# Side-chain replacements in an antibody Fv against a DUF1330 protein

The binder covered a loop and neighbouring helices of a DUF1330 domain-containing protein from Alteromonadales, a surface mixing hydrophobic and polar side chains. All structures were modelled, and whether a replacement raised, lowered or preserved binding was decided by computation, without measurement.

Target: MIQIIALLYAGINGVEGLRAFESQVIPILREYNGTLISASYNANEPAGEPDEIHVIQFPSVESFEAYKNDDRIVNLSALKAKMIRKMDIYITTAFLQY

Starting Fv: VH: EVQLEQSGAELMKPGASVKISCKATGYDFTEYDIEWIKQRPGHSLEWIGEIDSDRGTTYYNEKVKGKVTFTADASSNTAYMQLSSLTSEDSAVYYCARGFITGGYWGQGTTLTVSS VL: DIELTQSPATLSVTPGDSVSLSCRASQSVLQFLHWYQQKSHESPRLLIKYATESVSGIPSRFSGSGSGTDFTLSINSVETEDFGVYFCQQLGQLPYTFGGGTKLDIK

The predicted pose of the binder on its target:
């Protein structure tokens, strides 16, 4: 079980474009046993922060790689590059409980 | 209110060049792409390409490569499409539209007639 | 390039009829598909975005369905103002492409 922390920065067309793109690709997660745990943002819009932060869970790194290589995702790469200026990814494999 | 206002009809001779304008109001011009579309009589709509109104980067449909040049002027909120070496096949109505991914705000169209 | 095939090419109906217009893509575009109406000498008007999403100011008699390669625009109880040409447009892959259109005529 792994979690993916994704920091998303909108491209041209702003957060509206980012959300239109993400709404089409996020449902595909389920086919790879992925789950969107949360999608959030800071409504105060502080400078330098991501436009959205996603927490996604997969059974394994292999499941995440398979999702990224899905033809539906790969065929959208030019559109993704337009709609998402930057995406920073952090993979976590160990979990703490406080 | 989002509005795209295009320049008026053009009557041109073969071999000339023409520049069609698209002035945007009611939104931040630099936040959205401008799309350009061609419609010849009896034909469907054909996407010509787009310009990132902030960075000025362009994408041209391969079918029109070398025919068309896009520019944008953020100070006047206006996008431009220049067509060169005009032929009768360039006779059409040309539309501008705000980035399709965010919805459909279209200009009124500009009729170009190329006649010898 | 993704080809969009619209059918039928022409559809003649009586006001009050309900109709369905088809758009088929040569490859999956997920739900990156818009529907437009174009009347003579006018620019296209967006009716449905992303296959199924309603657009503000569009009558509720217009609805869209489908995903992947097969899409349908439905008009419940056609009105005389609905006559014109209907286009689908895919946005899932560059270059963006349009269907050939379906002409809706009054009988």
């Amino acid at each position: 079980m792994i979690q993916i922390i994704a920091l998303l920065y909108a491209g041209i067309n702003g957060v509206e474009g980012l959300r239109a793109f993400e709404s089409q690709v996020i449902p595909i997660l389920r086919e790879y046993n992925g789950t969107l745990i949360s999608a959030s943002y800071n409504a105060n819009e502080p400078a330098g922060e991501p436009d959205e932060i996603h927490v996604i869970q997969f059974p394994s790194v292999e499941s995440f790689e398979a999702y990224k290589n899905d033809d539906r995702i790969v065929n959208l790469s030019a559109l993704k590059a337009k709609m998402i200026r930057k995406m920073d990814i952090y993979i976590t494999t160990a979990f703490l409980q406080y | 209110e989002v509005q795209l206002e295009q320049s008026g009809a053009e009557l041109m001779k073969p071999g000339a060049s023409v520049k069609i304008s698209c002035k945007a109001t009611g939104y931040d011009f630099t936040e959205y792409d401008i799309e350009w579309i061609k419609q010849r009589p009896g034909h469907s709509l054909e996407w010509i390409g787009e310009i990132d109104s902030d960075r000025g980067t362009t994408y041209y449909n391969e079918k029109v490569k070398g025919k068309v040049t896009f520019t944008a002027d953020a100070s006047s909120n206006t996008a431009y499409m220049q067509l060169s070496s005009l032929t009768s096949e360039d006779s059409a109505v040309y539309y501008c539209a705000r980035g399709f991914i965010t919805g459909g705000y279209w200009g009124q169209g500009t009729t170009l007639t190329v006649s010898s | 390039d993704i080809e969009l095939t619209q059918s039928p090419a022409t559809l003649s109906v009586t006001p009050g009829d309900s109709v369905s217009l088809s758009c088929r893509a040569s490859q999956s575009v997920l739900q990156f598909l818009h529907w437009y109406q174009q009347k003579s000498h006018e620019s296209p008007r967006l009716l449905i975005k992303y296959a199924t999403e309603s657009v503000s100011g569009i009558p509720s008699r217009f609805s869209g369905s489908g995903s992947g390669t097969d899409f349908t625009l439905s008009i419940n109880s056609v009105e005389t103002e609905d006559f014109g040409v209907y286009f689908c447009q895919q946005l899932g892959q560059l270059p963006y492409t349009f269907g050939g259109g379906t002409k809706l005529d009054i009988k």

The heavy chain (VH) met the target's loop at Ile12 and Asn13, plus helical Glu16, Leu79, Lys82 and Met83. The light chain (VL) covered the helices around Ala20, Gln24, Arg72 and Leu76.

Binder residues are labelled VH or VL and numbered sequentially along each chain; unlabelled residues are the target's. Each candidate was built on the baseline, the best design so far.

## VH Asp33 to Glu, VH Thr102 to Val

For this variant, binding probably improved. In CDR-H1, the longer glutamate kept the Lys82 salt bridge and one of two hydrogen bonds to Asn13. In CDR-H3, valine packed against Asn13 and Glu16 like threonine, perhaps benefiting from having no hydroxyl to bury. The pair became the baseline.

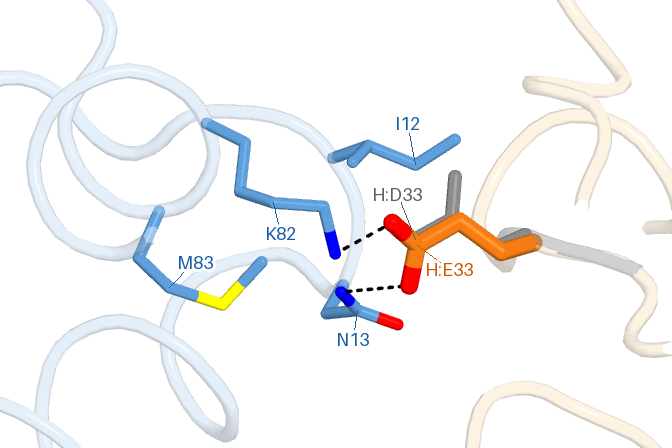
VH Asp33 to Glu beside Ile12, Asn13 and Lys82, with the old side chain gray, the new orange and target residues blue. In every panel, a dashed line is a polar contact in that particular model; only those that persist from model to model count as bonds in the text.

## VH Phe100 to Leu, VH Ile101 to Val, VL Phe32 to Leu

The complex was predicted to be tighter than the baseline. In CDR-H3, VH Val101 traded Met83 for Leu79, while VH position 100 still lacked stable contact. VL Leu32, in CDR-L1, released Phe21 but kept Gln24 and Leu76. Smaller hydrophobic groups may have fitted the helices better, and all three were carried forward.

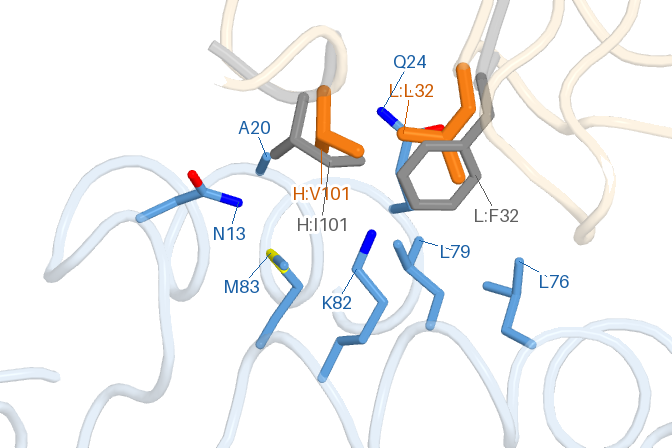
VL Phe32 to Leu and VH Ile101 to Val near Gln24, Leu76, Leu79 and Met83.

## VH Gly99 to Ser, VL Leu30 to Ser

In predicted binding, this candidate was a large step backward. VH Ser99 hydrogen-bonded to Asn13, and VL Ser30 to the Ser23 backbone. However, the CDR-L1 leucine's packing against Arg72 and Leu76 vanished, a loss the new bonds apparently could not offset.

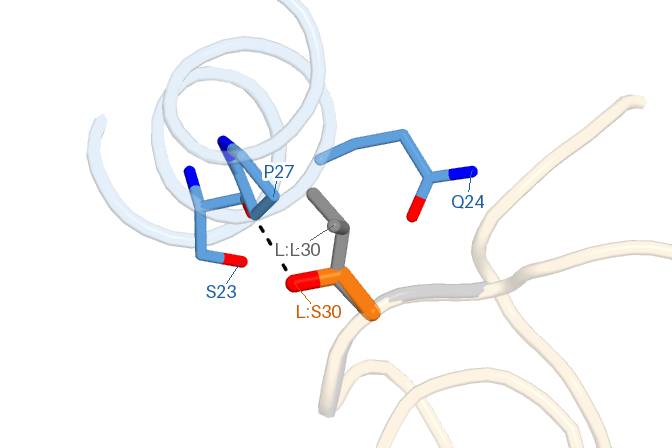
VL Leu30 to Ser near Ser23 and Gln24, with the old binder superimposed on the new pose.

## VH Glu31 to Leu, VL Leu30 to Gly

Binding probably deteriorated sharply. VH Leu31 preserved the backbone-to-backbone hydrogen bond with Asn13, which needs no particular side chain. VL Gly30 merely grazed Gln24, making lost hydrophobic packing the likelier cause.

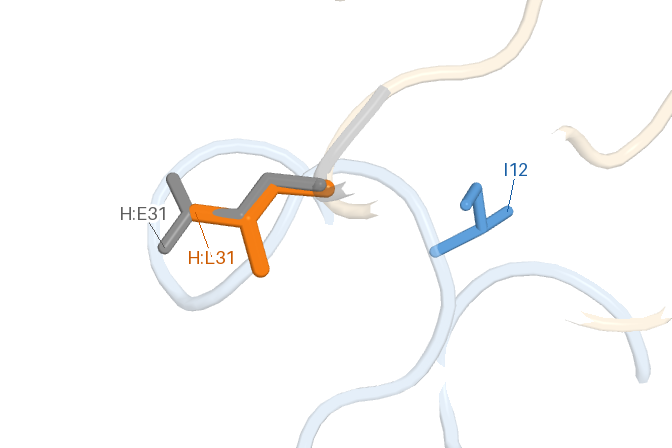
VH Glu31 to Leu beside Ile12.

## VL Leu32 to Ile, VL Tyr50 to Phe, VL Tyr96 to Val

The modelled complex bound less tightly than the baseline. VL Phe50, in CDR-L2, still lay against Ala20, but VL Ile32, branching nearer the backbone, lost Leu76. In CDR-L3, VL Val96 could not reproduce tyrosine's hydrogen bond to Lys82. Either loss could have mattered.

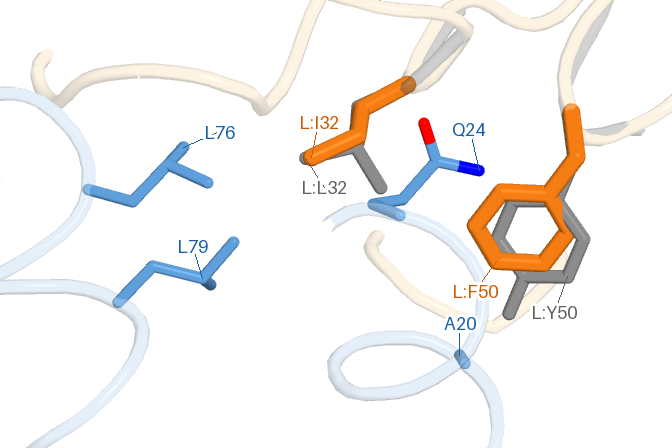
VL Leu32 to Ile and VL Tyr50 to Phe near Ala20, Gln24 and Leu76.

## VH Asp52 to Gly, VL Leu32 to Tyr

These replacements were a major setback for predicted binding. VL Tyr32 added packing with Phe21 and Leu79 and a hydrogen bond to the Phe21 backbone, but VL Leu30 lost Gln24, suggesting crowding. In CDR-H2, VH Gly52 gave up most of aspartate's contact with Ile12.

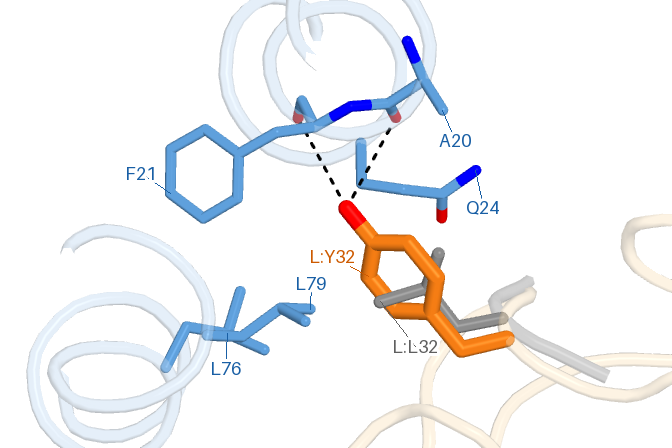
VL Leu32 to Tyr among Phe21, Gln24, Leu76 and Leu79.

## VH Glu33 to Ala, VL Gln31 to Lys, VL Gly92 to Ala

Binding probably persisted about unchanged, and the baseline stayed. VH Ala33 lost the Lys82 salt bridge and the side-chain hydrogen bond to Asn13. VL Lys31 kept the backbone bond to Gln24, while VL Ala92 brushed Leu79 as well as Asn75 and Leu76. Either the salt bridge was dispensable or the other replacements compensated.

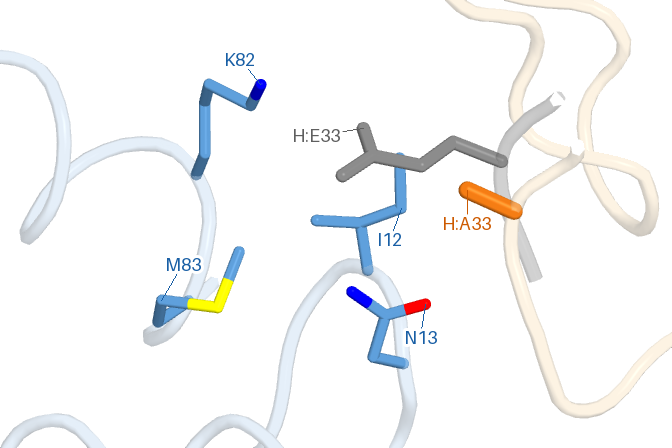
VH Glu33 to Ala near Ile12, Asn13 and Lys82.

## VH Val101 to Ala, VL Tyr50 to Lys, VL Gly92 to Asp

The complex was predicted to be far weaker than the baseline, with no reliable binding arrangement. Previously, VH Val101 had packed against Leu79, VL Tyr50 against Ala20, and VL Gly92 had skimmed Leu76. Shrinking one hydrophobic group and placing charges beside nonpolar residues were plausible causes.

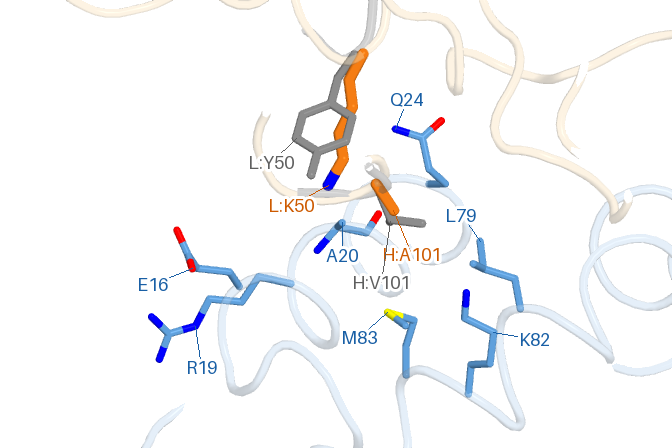
VH Val101 to Ala and VL Tyr50 to Lys near Leu79 and Ala20, with the variant superimposed on the earlier pose.

## VH Arg55 to His, VH Val102 to Lys, VL Gln31 to Thr

For computed binding, this was a steep decline. VH Lys102 formed a salt bridge with Glu16, VL Thr31 added a hydrogen bond to Gln24, and VH position 55 remained without stable contact. Yet VH positions 31, 32, 33 and 102 all lost contacts with Asn13, suggesting that the long lysine disturbed the grip on the loop.

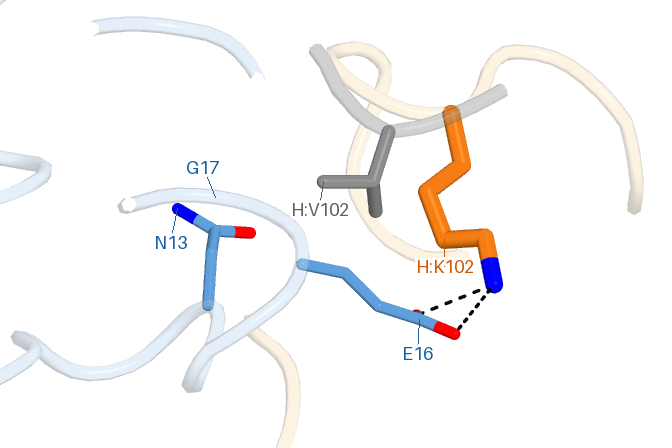
VH Val102 to Lys near Asn13 and Glu16.

## VH Thr30 to Tyr, VH Asp52 to Arg, VL Leu30 to Asp

Binding probably worsened greatly, and the binder could not be placed with confidence. Two bulky residues replaced small ones that had adjoined Ile12, and a carboxylate replaced the leucine that had covered Leu76. Any of these could have spoiled the fit.

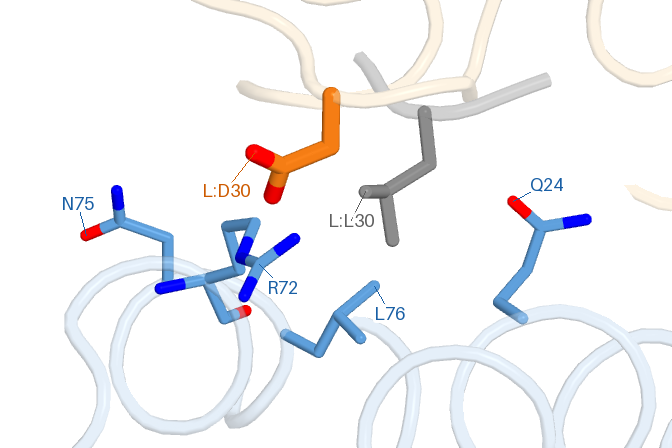
VL Leu30 to Asp near Gln24, Arg72 and Leu76.

## VL Leu30 to Asp, VL Tyr50 to Arg

The modelled complex was much weaker than the baseline. VL Arg50 still touched Ala20, but VL Asp30 only grazed Gln24, losing Leu76 and Arg72 despite the latter's opposite charge. This site seemed to favor nonpolar packing over charge pairing.

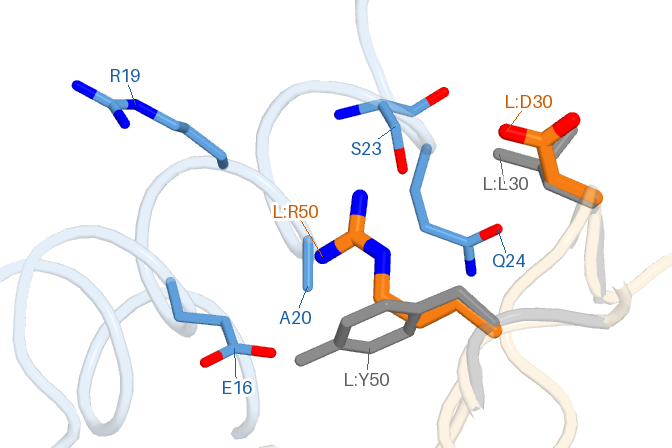
VL Leu30 to Asp and VL Tyr50 to Arg near Gln24 and Ala20, with the old binder superimposed on the new pose.

## VH Glu33 to Asp, VH Val102 to Pro

In predicted binding, this pair lost considerable ground. VH Asp33 kept the polar bonds to Asn13 and Lys82 but stopped packing against the loop. VH Pro102 lost both Asn13 and Glu16, perhaps because its ring constrained CDR-H3.

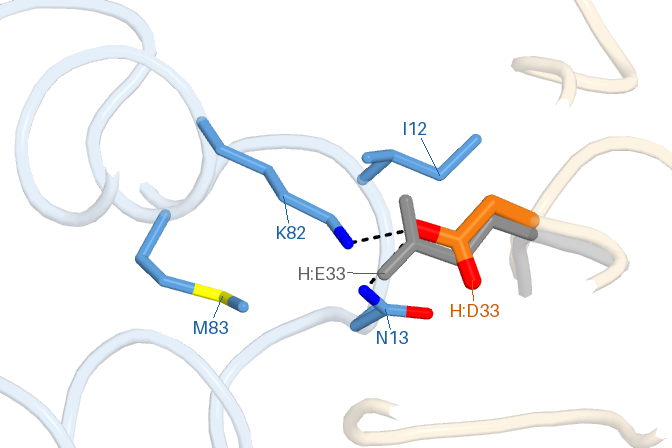
VH Glu33 to Asp near Ile12, Asn13 and Lys82.

## VH Glu33 to Thr, VL Leu32 to Asn

Binding probably fell steeply. VH Thr33 kept the Asn13 hydrogen bonds without the Lys82 salt bridge, and polar VL Asn32 lost Leu76. Since the VH Ala33 candidate had tolerated losing that bridge, the hydrophobic loss was the stronger suspect.

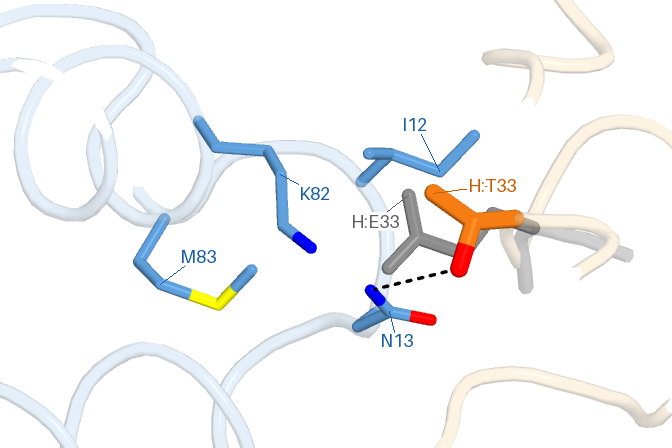
VH Glu33 to Thr near Ile12, Asn13 and Lys82.

## VH Glu31 to Lys, VL Leu30 to Val, VL Gln31 to Glu

The complex was predicted to bind less tightly than the baseline. VH Lys31 and VL Glu31 kept their backbone bonds to Asn13 and Gln24, respectively. VL Val30 held Gln24 and Arg72 but seemed too short for Leu76, although the altered charges may also have contributed.

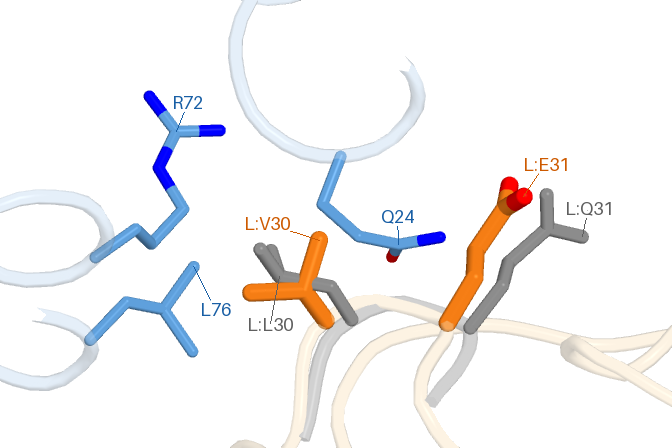
VL Leu30 to Val and VL Gln31 to Glu near Gln24, Arg72 and Leu76.

## VH Ser53 to Pro, VL Gly92 to Ala

In predicted binding, this pair was an improvement, and it became the baseline. VH Pro53 came into light contact with Ile12, and VL Ala92 again brushed Leu79. Such faint contacts explained little, but both replacements restrict backbone motion and may have steadied CDR-H2 and CDR-L3.

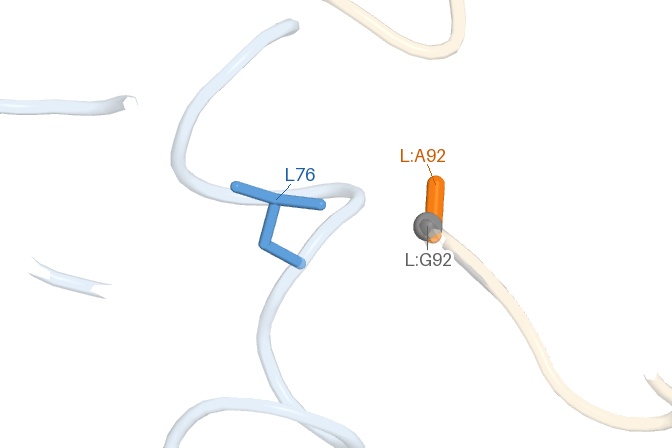
VL Gly92 to Ala beside Leu76.

## VH Arg98 to Leu, VH Gly99 to Ala, VL Leu30 to Phe

Binding probably deteriorated severely. VH Leu98 lost a marginal Glu16 contact, and VH Ala99 packed against Asn13 while VH Val102 left it. VL Phe30 kept Arg72 and Leu76 but lost Gln24, and VL Leu32 lost Leu76. Extra bulk may have displaced neighbours at both sites.

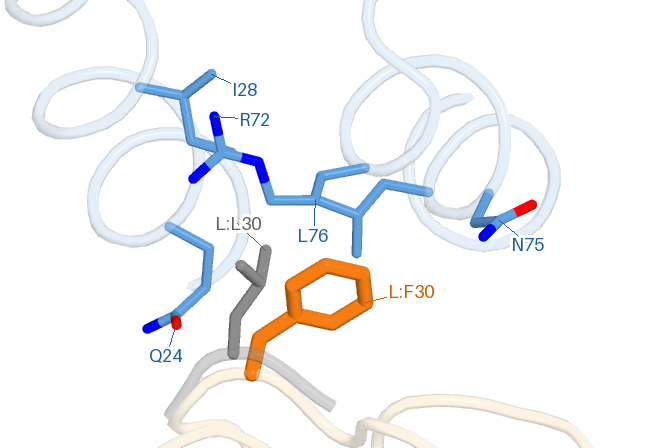
VL Leu30 to Phe near Gln24, Arg72 and Leu76.

## VH Tyr32 to Gly, VH Pro53 to Ile, VH Val102 to Leu

The computed complex was far weaker than the baseline. VH Leu102 kept valine's contacts, while VH Ile53 no longer brushed Ile12. VH Gly32 lost tyrosine's Asn13 packing and Glu16 hydrogen bond, and both its neighbours lost their hydrogen bonds to Asn13. The ring may have supported this whole stretch of CDR-H1.

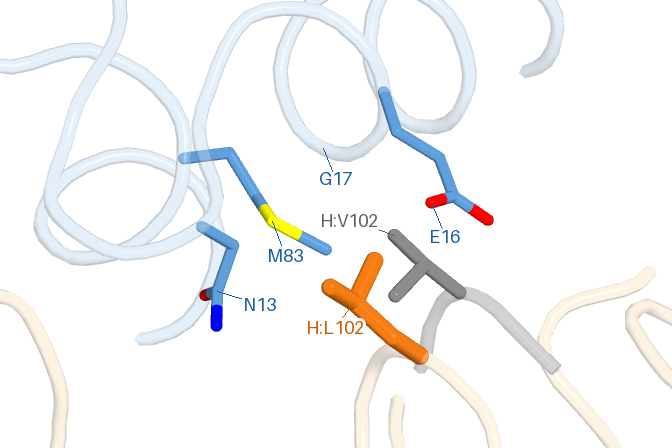
VH Val102 to Leu near Asn13 and Glu16.

## What the target wanted from a binder

The best design carried VH Glu33, Pro53, Leu100, Val101 and Val102, with VL Leu32 and Ala92. It had a confidently modelled interface and was predicted to bind far better than the starting Fv.

Final Fv: VH: EVQLEQSGAELMKPGASVKISCKATGYDFTEYEIEWIKQRPGHSLEWIGEIDPDRGTTYYNEKVKGKVTFTADASSNTAYMQLSSLTSEDSAVYYCARGLVVGGYWGQGTTLTVSS VL: DIELTQSPATLSVTPGDSVSLSCRASQSVLQLLHWYQQKSHESPRLLIKYATESVSGIPSRFSGSGSGTDFTLSINSVETEDFGVYFCQQLAQLPYTFGGGTKLDIK

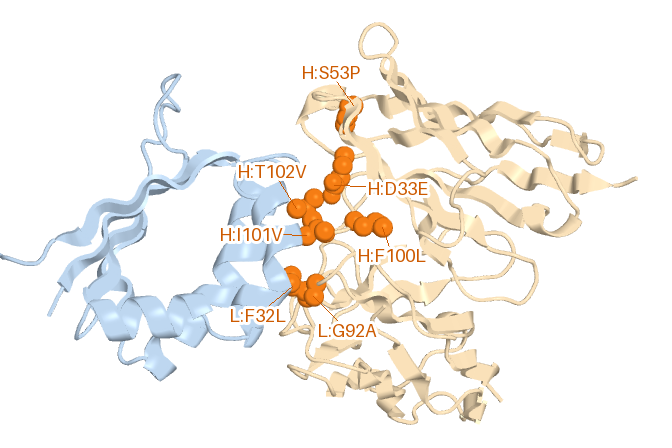
The final complex, with the target pale blue, the binder pale orange and side chains differing from the start as orange spheres.

No replacement was tested alone, so individual preferences remained inferences. On the helices, the predictions favored medium-sized aliphatic groups: leucines at VL 30 and 32 against Gln24 and Leu76, and VH Val101 against Leu79. They also favored keeping VL Tyr50 over Ala20.

Around the loop, they favored backbone hydrogen bonds from VH 31 and 33 to Asn13, with aromatic VH Tyr32 and compact VH Val102 spanning Asn13 and Glu16, and VH Asp52 beside Ile12. Lys82 was held by VH Glu33, VH Glu50 and VL Tyr96, although the VH Glu33 bridge appeared negotiable. At the margins, the favored pair was conformationally restricted VH Pro53 and small VL Ala92.

The predictions argued against shorter, polar or aromatic substitutes for the two VL leucines, charges at VL 50, enlarging VH Gly99, and gaining a polar bond at the cost of existing packing.